User: How does this antibody Fv sit on its target, a Thalassotalea toxin or possibly one domain of it?

Target: MANYILSNKADSDLAEIYEYGVLNFGKEQASNYLIGLHDKFELIIQNKFIGLSADEISLGLKRALHNSHVIFYQEQDANILIVRVLRSEMDFERHLY

Starting design: VH: EVKLEESGGGLVQPGGSMKLSCAASGFSFSSPIVDWVRQSPEKGLEWVAEISLNPYNFAIHYAESVKGRFTVSRDDSKSSVYLQMNSLRAEDTGIYYCSGFFFLYWGQGTLVTVSA VL: QVVLTQSPGIMSASPGEKVTITCSASSSVNSIYWFQQKPGTSPKLWIYSTSNLASGVPARFRGSGSGTSYSLTISRMEAEDAATYYCQQDSVNTYTFGGGTKLEIK

Folding the sequences together gives this model.
Amino acid sequence: MANYILSNKADSDLAEIYEYGVLNFGKEQASNYLIGLHDKFELIIQNKFIGLSADEISLGLKRALHNSHVIFYQEQDANILIVRVLRSEMDFERHLY
Amino acid sequence: EVKLEESGGGLVQPGGSMKLSCAASGFSFSSPIVDWVRQSPEKGLEWVAEISLNPYNFAIHYAESVKGRFTVSRDDSKSSVYLQMNSLRAEDTGIYYCSGFFFLYWGQGTLVTVSA
Amino acid sequence: QVVLTQSPGIMSASPGEKVTITCSASSSVNSIYWFQQKPGTSPKLWIYSTSNLASGVPARFRGSGSGTSYSLTISRMEAEDAATYYCQQDSVNTYTFGGGTKLEIK
């Protein structure tokens, strides 16, 4: 069964999302958002058709929406690598690397 | 795969001390929070303490029943969290779990028995 | 501090029956979390934020409620659903659990 792996930058992205959520909406809402992101990563693993190609940014890159964030990921042989989790309004090309 | 493993439980006399460890492996979600939860037949599940692993929110919280007696700490270099328990009482007897990522991940638990 | 009272404490259900487990809070809470635990195993997050099923939870489960009154419903009991269910609430930087409901299969 496939698993997901977070890049170092994606791990930092989740930490920043949590901190923002705690400061603006409270701990419960921030926790629920992170659980929801986990569930979305699991859904991506189970259903390869959810993501859209992001080859225009980087060859082999895919993206999926989750509320106000875009999940950027790569499919690997046994795993899905979560590359970044960025706010929808960001300039993705400047932040992906 | 994320795995949490508790250790350090055993038999201890009332008034004694014990230190529990929670080691994480396969940990892609090393940030934000680890909680200690205990379970006994008499009280069921009871939250004990929380420590933030998130670098933006360094917070430690305790249940009122353990405040002043228990101390939670972390060692990031070992991907570990600890629960130092002092002045132990019979009512502290139970299985102690560590739980991560907002209660999504749980260890198997370690038994603590406080008895004369 | 918020006290959670679960009802019933123990119940039995036949395969295919609808099951409802309740969780009452001593004062209003924003949401309730549910955990499933089978003997000899650790608890599992089952339902979060009142109505969201955790990953891998069968669609026959449903969470609902608001204020002080919450429930977990199984539309059609399966043998694998026999377990103890705990509700939990989060108030600022603390958590409390209900006393649990042991659900048995007939």

Advisor: Every structure and binding verdict here comes from computation, not experiment. H: and L: mark the heavy and light chains, each numbered sequentially, and unprefixed residues belong to the target.

The Fv lies mainly against helices. H:Phe102 packs against Tyr18, Ser31, Leu34 and Ile35, with H:Phe101 on Leu34 and His38. H:Glu50 forms a salt bridge with Lys27, while the light chain hydrogen-bonds to Lys27, Glu28, Asn32 and Asp39. Each step is judged against the baseline, the best design so far.

User: Is H:p.Ser52Asp with L:p.Ser31Tyr likely to hurt the interaction?

Advisor: No, the pair is predicted to help, and both enter the baseline. L:Tyr31 trades serine's hydrogen bond to Glu28 for packing against it, and L:Asn30 picks up a bond to that glutamate. H:Asp52 grazes Tyr18 and Lys27, where serine has no stable contact. Neither swap can take sole credit.

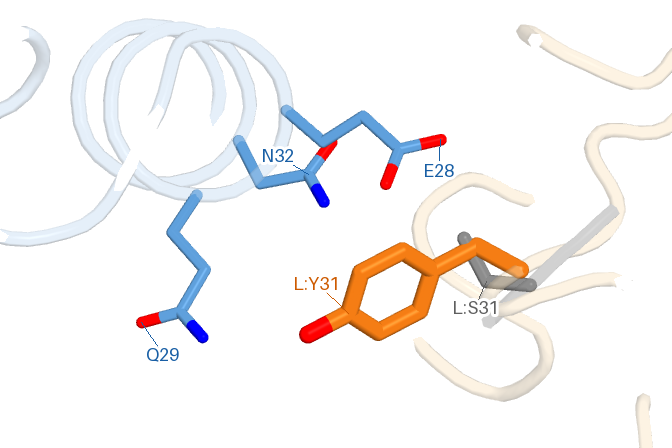
L:p.Ser31Tyr beside Glu28, Gln29 and Asn32, with the old side chain gray, the new one orange and target residues blue. These views use one predicted model apiece and draw its polar contacts as dashes; the text counts only contacts that most of the models share.

User: Can the L:p.Asp90Asn variant out-bind the baseline?

Advisor: Yes, in the predictions it can, so it stays. L:Asp90 presses a negative charge against Glu28, whereas the similarly sized, neutral asparagine only brushes it. Relief of that repulsion probably explains the gain.

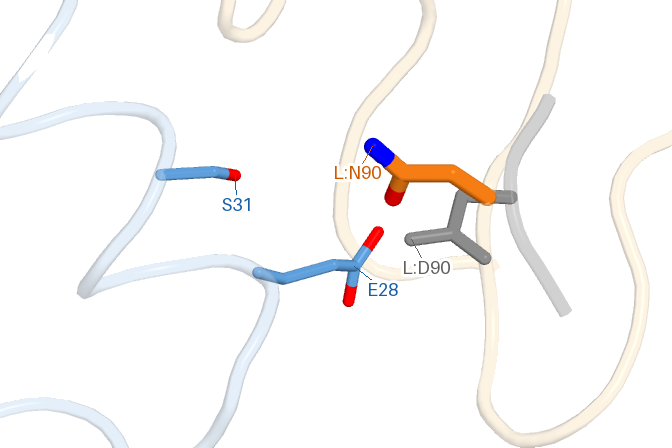
L:p.Asp90Asn near the target's Glu28 and Ser31.

User: With H:p.Glu50Tyr, would you call the binder stronger or weaker?

Advisor: Neither; predicted binding is comparable, and H:Glu50 remains. The salt bridge to Lys27 becomes a hydrogen bond, suggesting that this lysine also accepts a neutral polar partner.

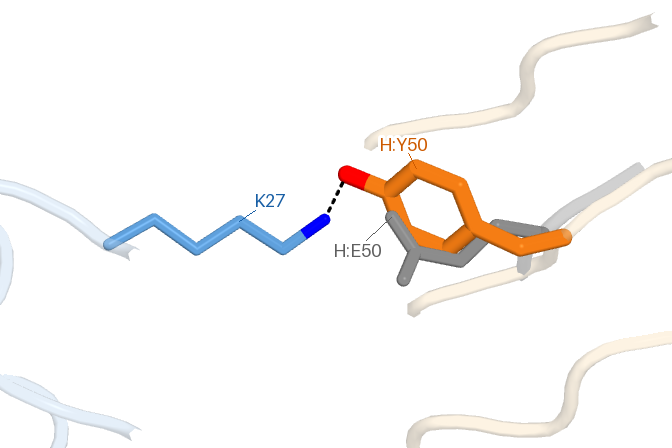
H:p.Glu50Tyr beside the target's Lys27.

User: Quick question: does H:p.Ile33Val improve binding?

Advisor: No, computed binding stays about the same, as does the baseline. The smaller valine rests against Tyr18, which isoleucine only skims, but that apparently adds little.

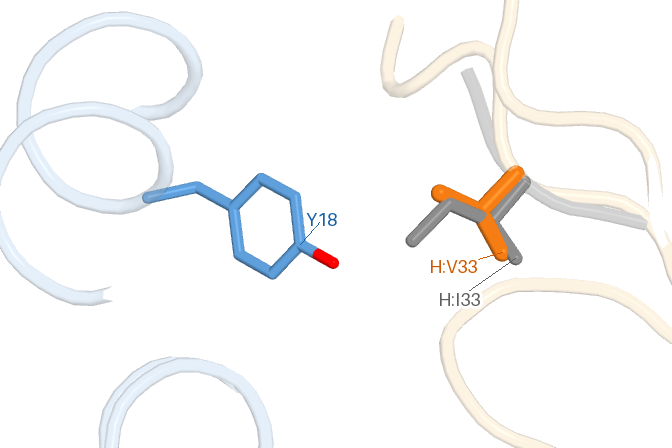
H:p.Ile33Val next to the target's Tyr18.

User: Would H:p.Asp52Asn with L:p.Tyr33Asp harm the interaction?

Advisor: Yes, harm is predicted, and both are dropped. L:Tyr33 packs against Asn32 and hydrogen-bonds to it, but the short aspartate hardly reaches it. L:Ser55 also loses its backbone bond to Asp39. These losses may outweigh the new hydrogen bonds from H:Asn52 to Glu19 and from the L:Tyr31 backbone to Glu28.

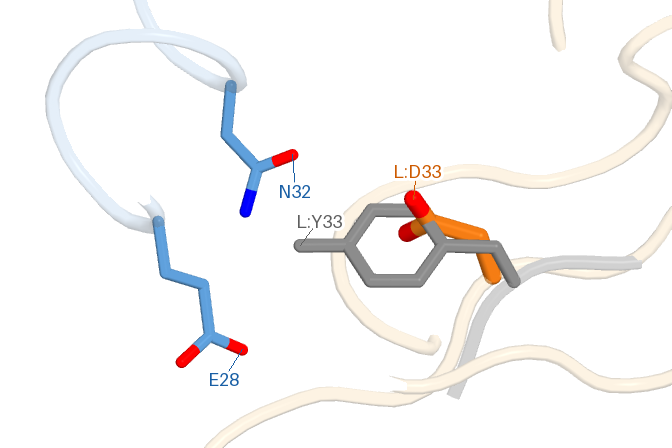
L:p.Tyr33Asp with the target's Glu28 and Asn32.

User: Can H:p.Asp52Asn, H:p.Tyr56Phe and L:p.Ala54Arg together beat the baseline?

Advisor: No, the modelled variant falls short and is set aside. L:Arg54 forms a salt bridge with Asp39, which alanine scarcely meets. H:Asn52 still grazes Tyr18, and H:Phe56 still lies against Glu19. Elsewhere H:Phe101 loses Leu34, while H:Leu104 gains Ile35 and H:Tyr105 bonds to Tyr4. The lost aromatic packing may matter, but this step isolates no cause.

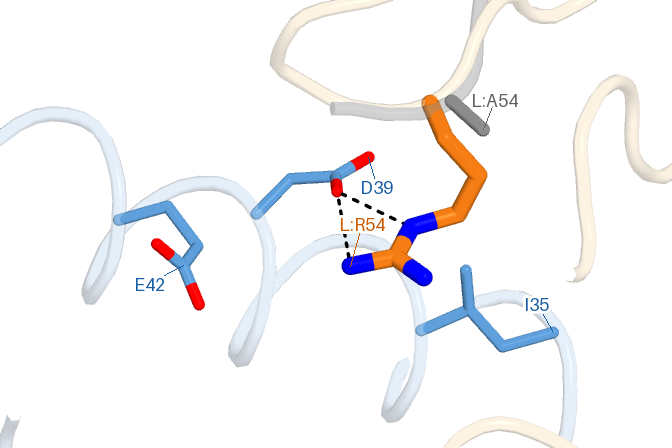
L:p.Ala54Arg among the target's Ile35, Asp39 and Glu42.

User: Is the binder stronger or weaker after H:p.Ser30Val and L:p.Tyr33Glu?

Advisor: Weaker, by prediction, so neither is kept. H:Val30 preserves the backbone hydrogen bond to Asp11, but L:Glu33 gives up tyrosine's bond and packing with Asn32. Both acidic replacements lose that hold, which suggests the tyrosine matters, although neither comes alone.

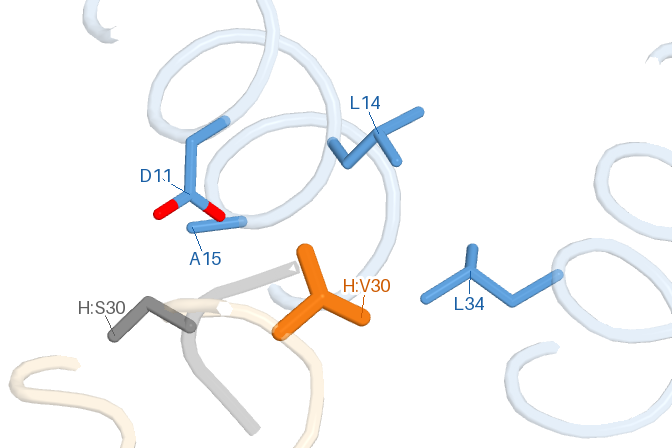
H:p.Ser30Val near Asp11, Leu14, Ala15 and Leu34, with the old binder laid onto the new pose.

User: Do H:p.Asp52Leu and L:p.Tyr31Arg make it bind better?

Advisor: No, it is predicted to bind far worse, and the baseline stands. Beforehand, H:Asp52 brushes Tyr18 and L:Tyr31 leans on Glu28. The variant cannot be placed reliably on the target, so there are no new contacts to explain the drop.

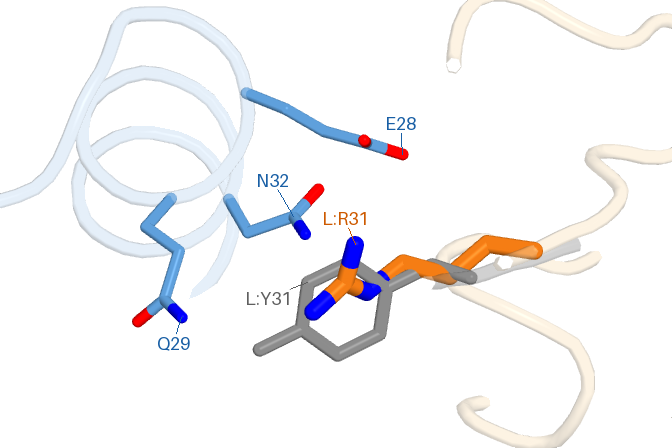
L:p.Tyr31Arg with the target's Glu28, Gln29 and Asn32.

User: Are H:p.Val34Met and H:p.Pro55Arg likely to hurt?

Advisor: No, they are expected to help, and both carry forward. Where proline has no lasting contact, H:Arg55 forms salt bridges with Glu16 and Glu19, packs against Ala15 and bonds to the Ser12 backbone. A long, positive side chain plausibly suits this acidic helix face. H:Ser28 also gains Tyr4, and H:Leu53 gains Tyr18. H:Met34, like valine, stays off the target, but could contribute indirectly.

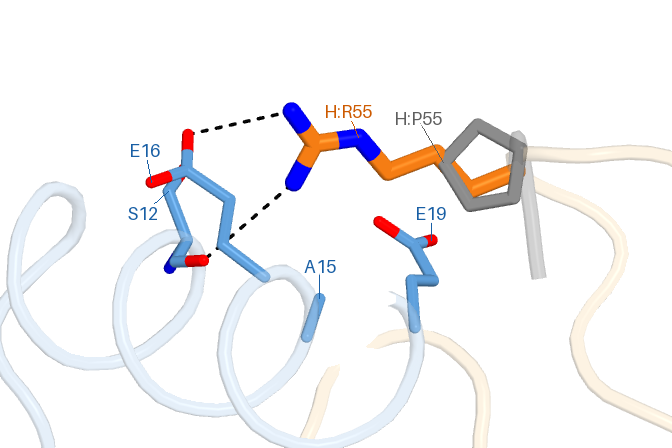
H:p.Pro55Arg with the target's Ser12, Ala15, Glu16 and Glu19.

User: Can L:p.Ala54Arg alone out-bind this baseline?

Advisor: No, its predicted binding falls short, so alanine remains. A faint contact with Asp39 again becomes a salt bridge, and H:Tyr105 again bonds to Tyr4, but H:Ser28 loses Tyr4 and Leu6. The local gain may come at the expense of fit elsewhere.

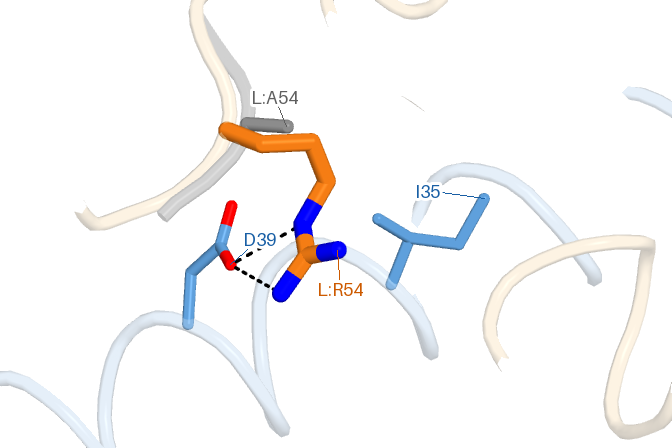
L:p.Ala54Arg beside the target's Ile35 and Asp39.

User: Would H:p.Tyr105Arg plus L:p.Tyr31Val give a stronger or weaker binder?

Advisor: Weaker, as modelled, and both are discarded. L:Val31 keeps Glu28 but lacks the ring's contact with Gln29, while H:Arg105 stays as peripheral as the tyrosine it replaces. Despite some new packing elsewhere, H:Ser28 loses Tyr4 and H:Phe29 loses Leu6. Either swap could be responsible.

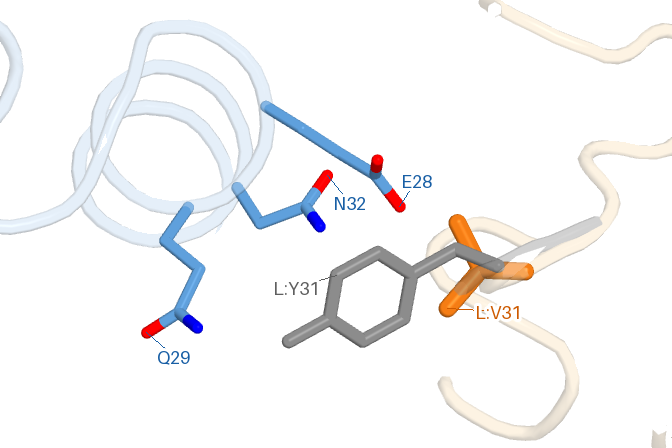
L:p.Tyr31Val near the target's Glu28, Gln29 and Asn32.

User: Briefly, does L:p.Tyr31Phe with L:p.Ser55Asp improve binding?

Advisor: No, computed binding is worse, so the baseline holds. L:Phe31 retains the packing against Glu28 and Gln29. L:Asp55 gains a hydrogen bond to Gln46, but loses serine's backbone bond to Asp39 and puts a negative charge beside Glu42. Repulsion is a plausible cause, though the missing tyrosine hydroxyl cannot be excluded.

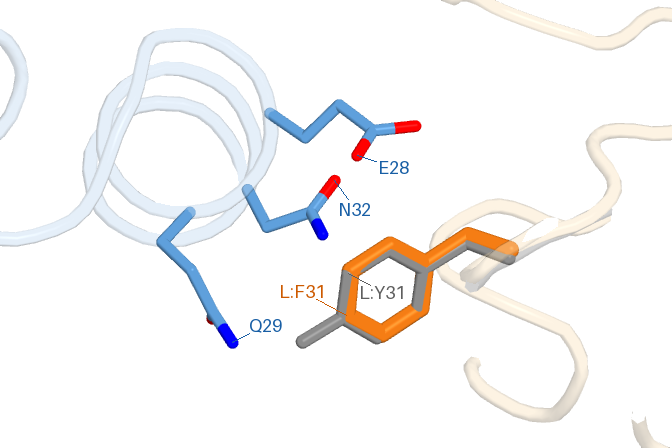
L:p.Tyr31Phe beside the target's Glu28, Gln29 and Asn32.

User: Is the interaction likely to suffer from H:p.Ile33Pro and H:p.Leu104Ile?

Advisor: No, it is predicted to benefit, and both join the baseline. H:Ile104 keeps leucine's contact with His38 and adds Ile35, perhaps because its branching fits that surface better. H:Pro33 skims Tyr18 and no longer Lys27. H:Ser28 shifts its hydrogen bond from the backbone of Tyr4 to that of Leu6, and meets Ile5. The two swaps' contributions cannot be separated.

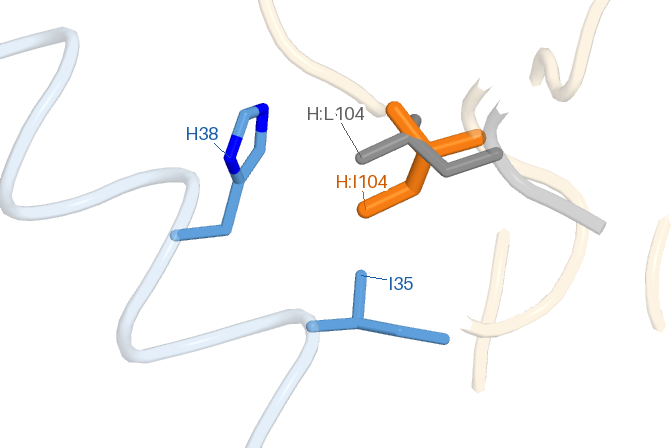
H:p.Leu104Ile with the target's Ile35 and His38.

User: Can a variant with H:p.Phe58Asn, L:p.Ala54Arg and L:p.Asn90Phe out-bind the baseline?

Advisor: Yes, the predictions say it can, and all three are adopted. L:Phe90 extends asparagine's packing on Glu28 to Lys27, possibly by lying along their nonpolar stems. L:Arg54 bridges to Asp39, while L:Tyr48 loses its bond there and settles against Asn32. Neither H:Phe58 nor H:Asn58 has a steady target contact. Since the arginine alone does worse on an earlier baseline, the gain seems to depend on its companions or the changed background.

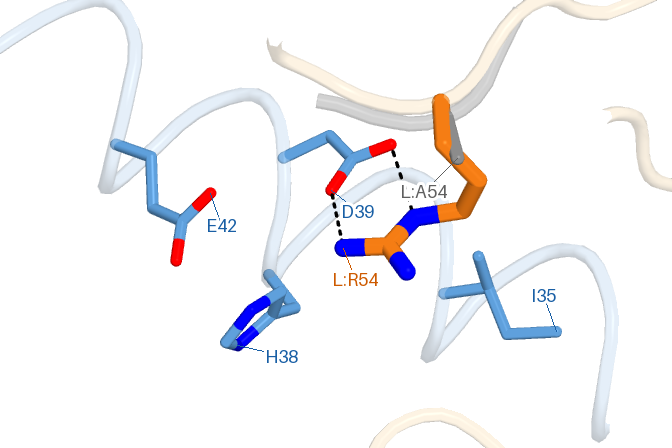
L:p.Ala54Arg among the target's Ile35, His38, Asp39 and Glu42.

User: Would you call the result of L:p.Phe90Leu stronger or weaker?

Advisor: Neither; modelled binding is comparable, and L:Phe90 stays. Leucine covers the same Lys27 and Glu28, so nonpolar bulk appears sufficient without an aromatic ring.

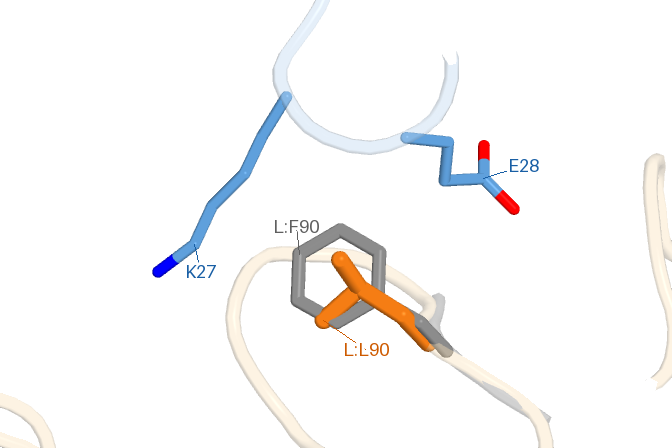
L:p.Phe90Leu beside the target's Lys27 and Glu28.

User: Quick question: do H:p.Tyr56His, H:p.Ile104Val and L:p.Ser49Asp raise binding?

Advisor: No, predicted binding is about level, and none is kept. H:His56 and L:Asp49 add hydrogen bonds to their existing partners, Glu19 and Asn32 respectively. The shorter H:Val104 holds Ile35 but loses His38, so gains and losses may cancel.

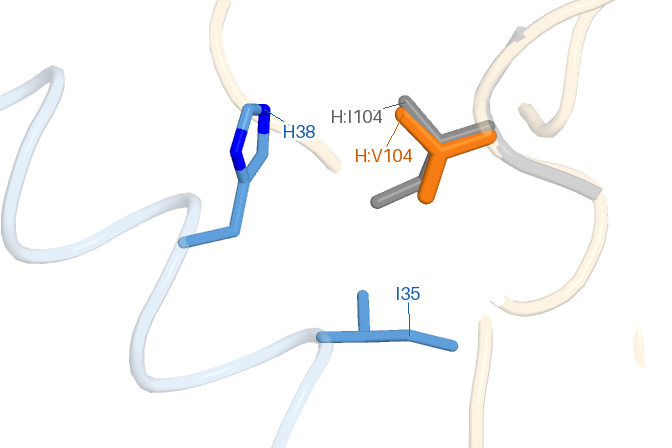
H:p.Ile104Val near the target's Ile35 and His38.

User: Are H:p.Phe29Leu and H:p.Phe102Leu likely to hurt the interaction?

Advisor: Yes, the predicted loss is large, and both phenylalanines stay. H:Leu29 loses the ring's contacts with Leu14 and Ala15. H:Leu102 keeps Ser31 and Leu34 but lets go of Tyr18 and Ile35, and the hydrogen bonds around Asp11 rearrange. Leucine probably cannot span these surfaces, though each swap's share of the loss is unknown.

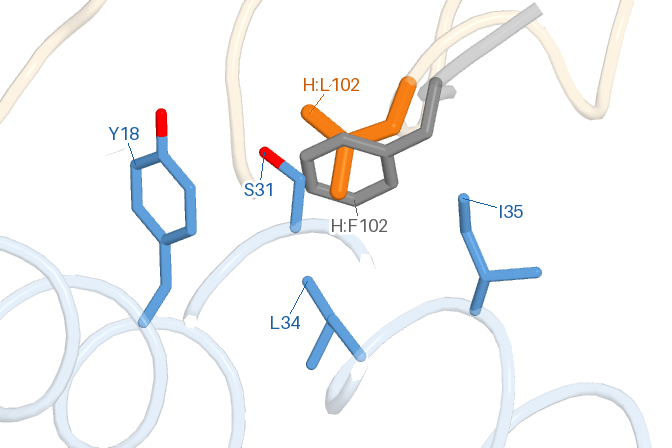
H:p.Phe102Leu with the target's Tyr18, Ser31, Leu34 and Ile35.

User: Which design comes out best, and what does this target want?

Advisor: The best is the last baseline, predicted to bind far better than the start. It carries H:p.Ile33Pro, H:p.Val34Met, H:p.Ser52Asp, H:p.Pro55Arg, H:p.Phe58Asn, H:p.Leu104Ile, L:p.Ser31Tyr, L:p.Ala54Arg and L:p.Asp90Phe.

Final design: VH: EVKLEESGGGLVQPGGSMKLSCAASGFSFSSPPMDWVRQSPEKGLEWVAEIDLNRYNNAIHYAESVKGRFTVSRDDSKSSVYLQMNSLRAEDTGIYYCSGFFFIYWGQGTLVTVSA VL: QVVLTQSPGIMSASPGEKVTITCSASSSVNYIYWFQQKPGTSPKLWIYSTSNLRSGVPARFRGSGSGTSYSLTISRMEAEDAATYYCQQFSVNTYTFGGGTKLEIK

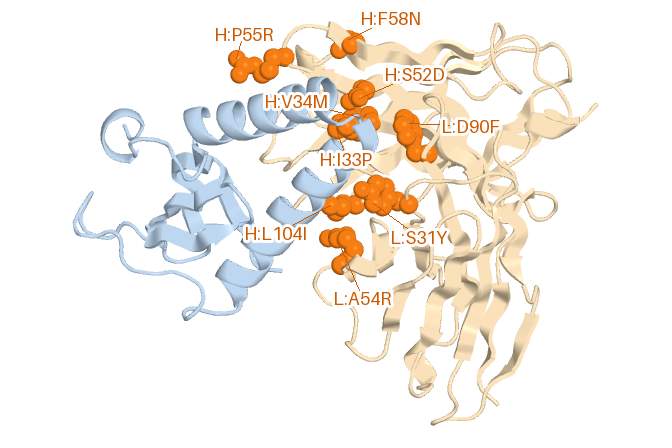
The whole final complex, with the target pale blue, the binder pale orange and side chains that differ from the start as orange spheres.

The predictions favor broad hydrophobic packing: H:Phe29 on Leu14 and Ala15, and H:Phe101, H:Phe102 and H:Ile104 across Tyr18, Leu34, Ile35 and His38. In the light chain they favor L:Tyr31 on Glu28 and Gln29, L:Tyr33 on Asn32, and an uncharged side chain such as L:Phe90 or L:Leu90 against Lys27 and Glu28.

Complementary charges accompany this packing. H:Glu50 and H:Asp52 both pair with Lys27 in the final model, though tyrosine can stand in for the glutamate. The arginines are less certain: H:Arg55 arrives with an improvement, but its salt bridges are not among the final contacts, and L:Arg54 on Asp39 is favored only in one combination.

The predictions argue against acidic side chains facing Glu28 or Glu42, against trading away the rings of H:Phe29, H:Phe102, L:Tyr31 and L:Tyr33, and against judging a new salt bridge without checking what is lost elsewhere.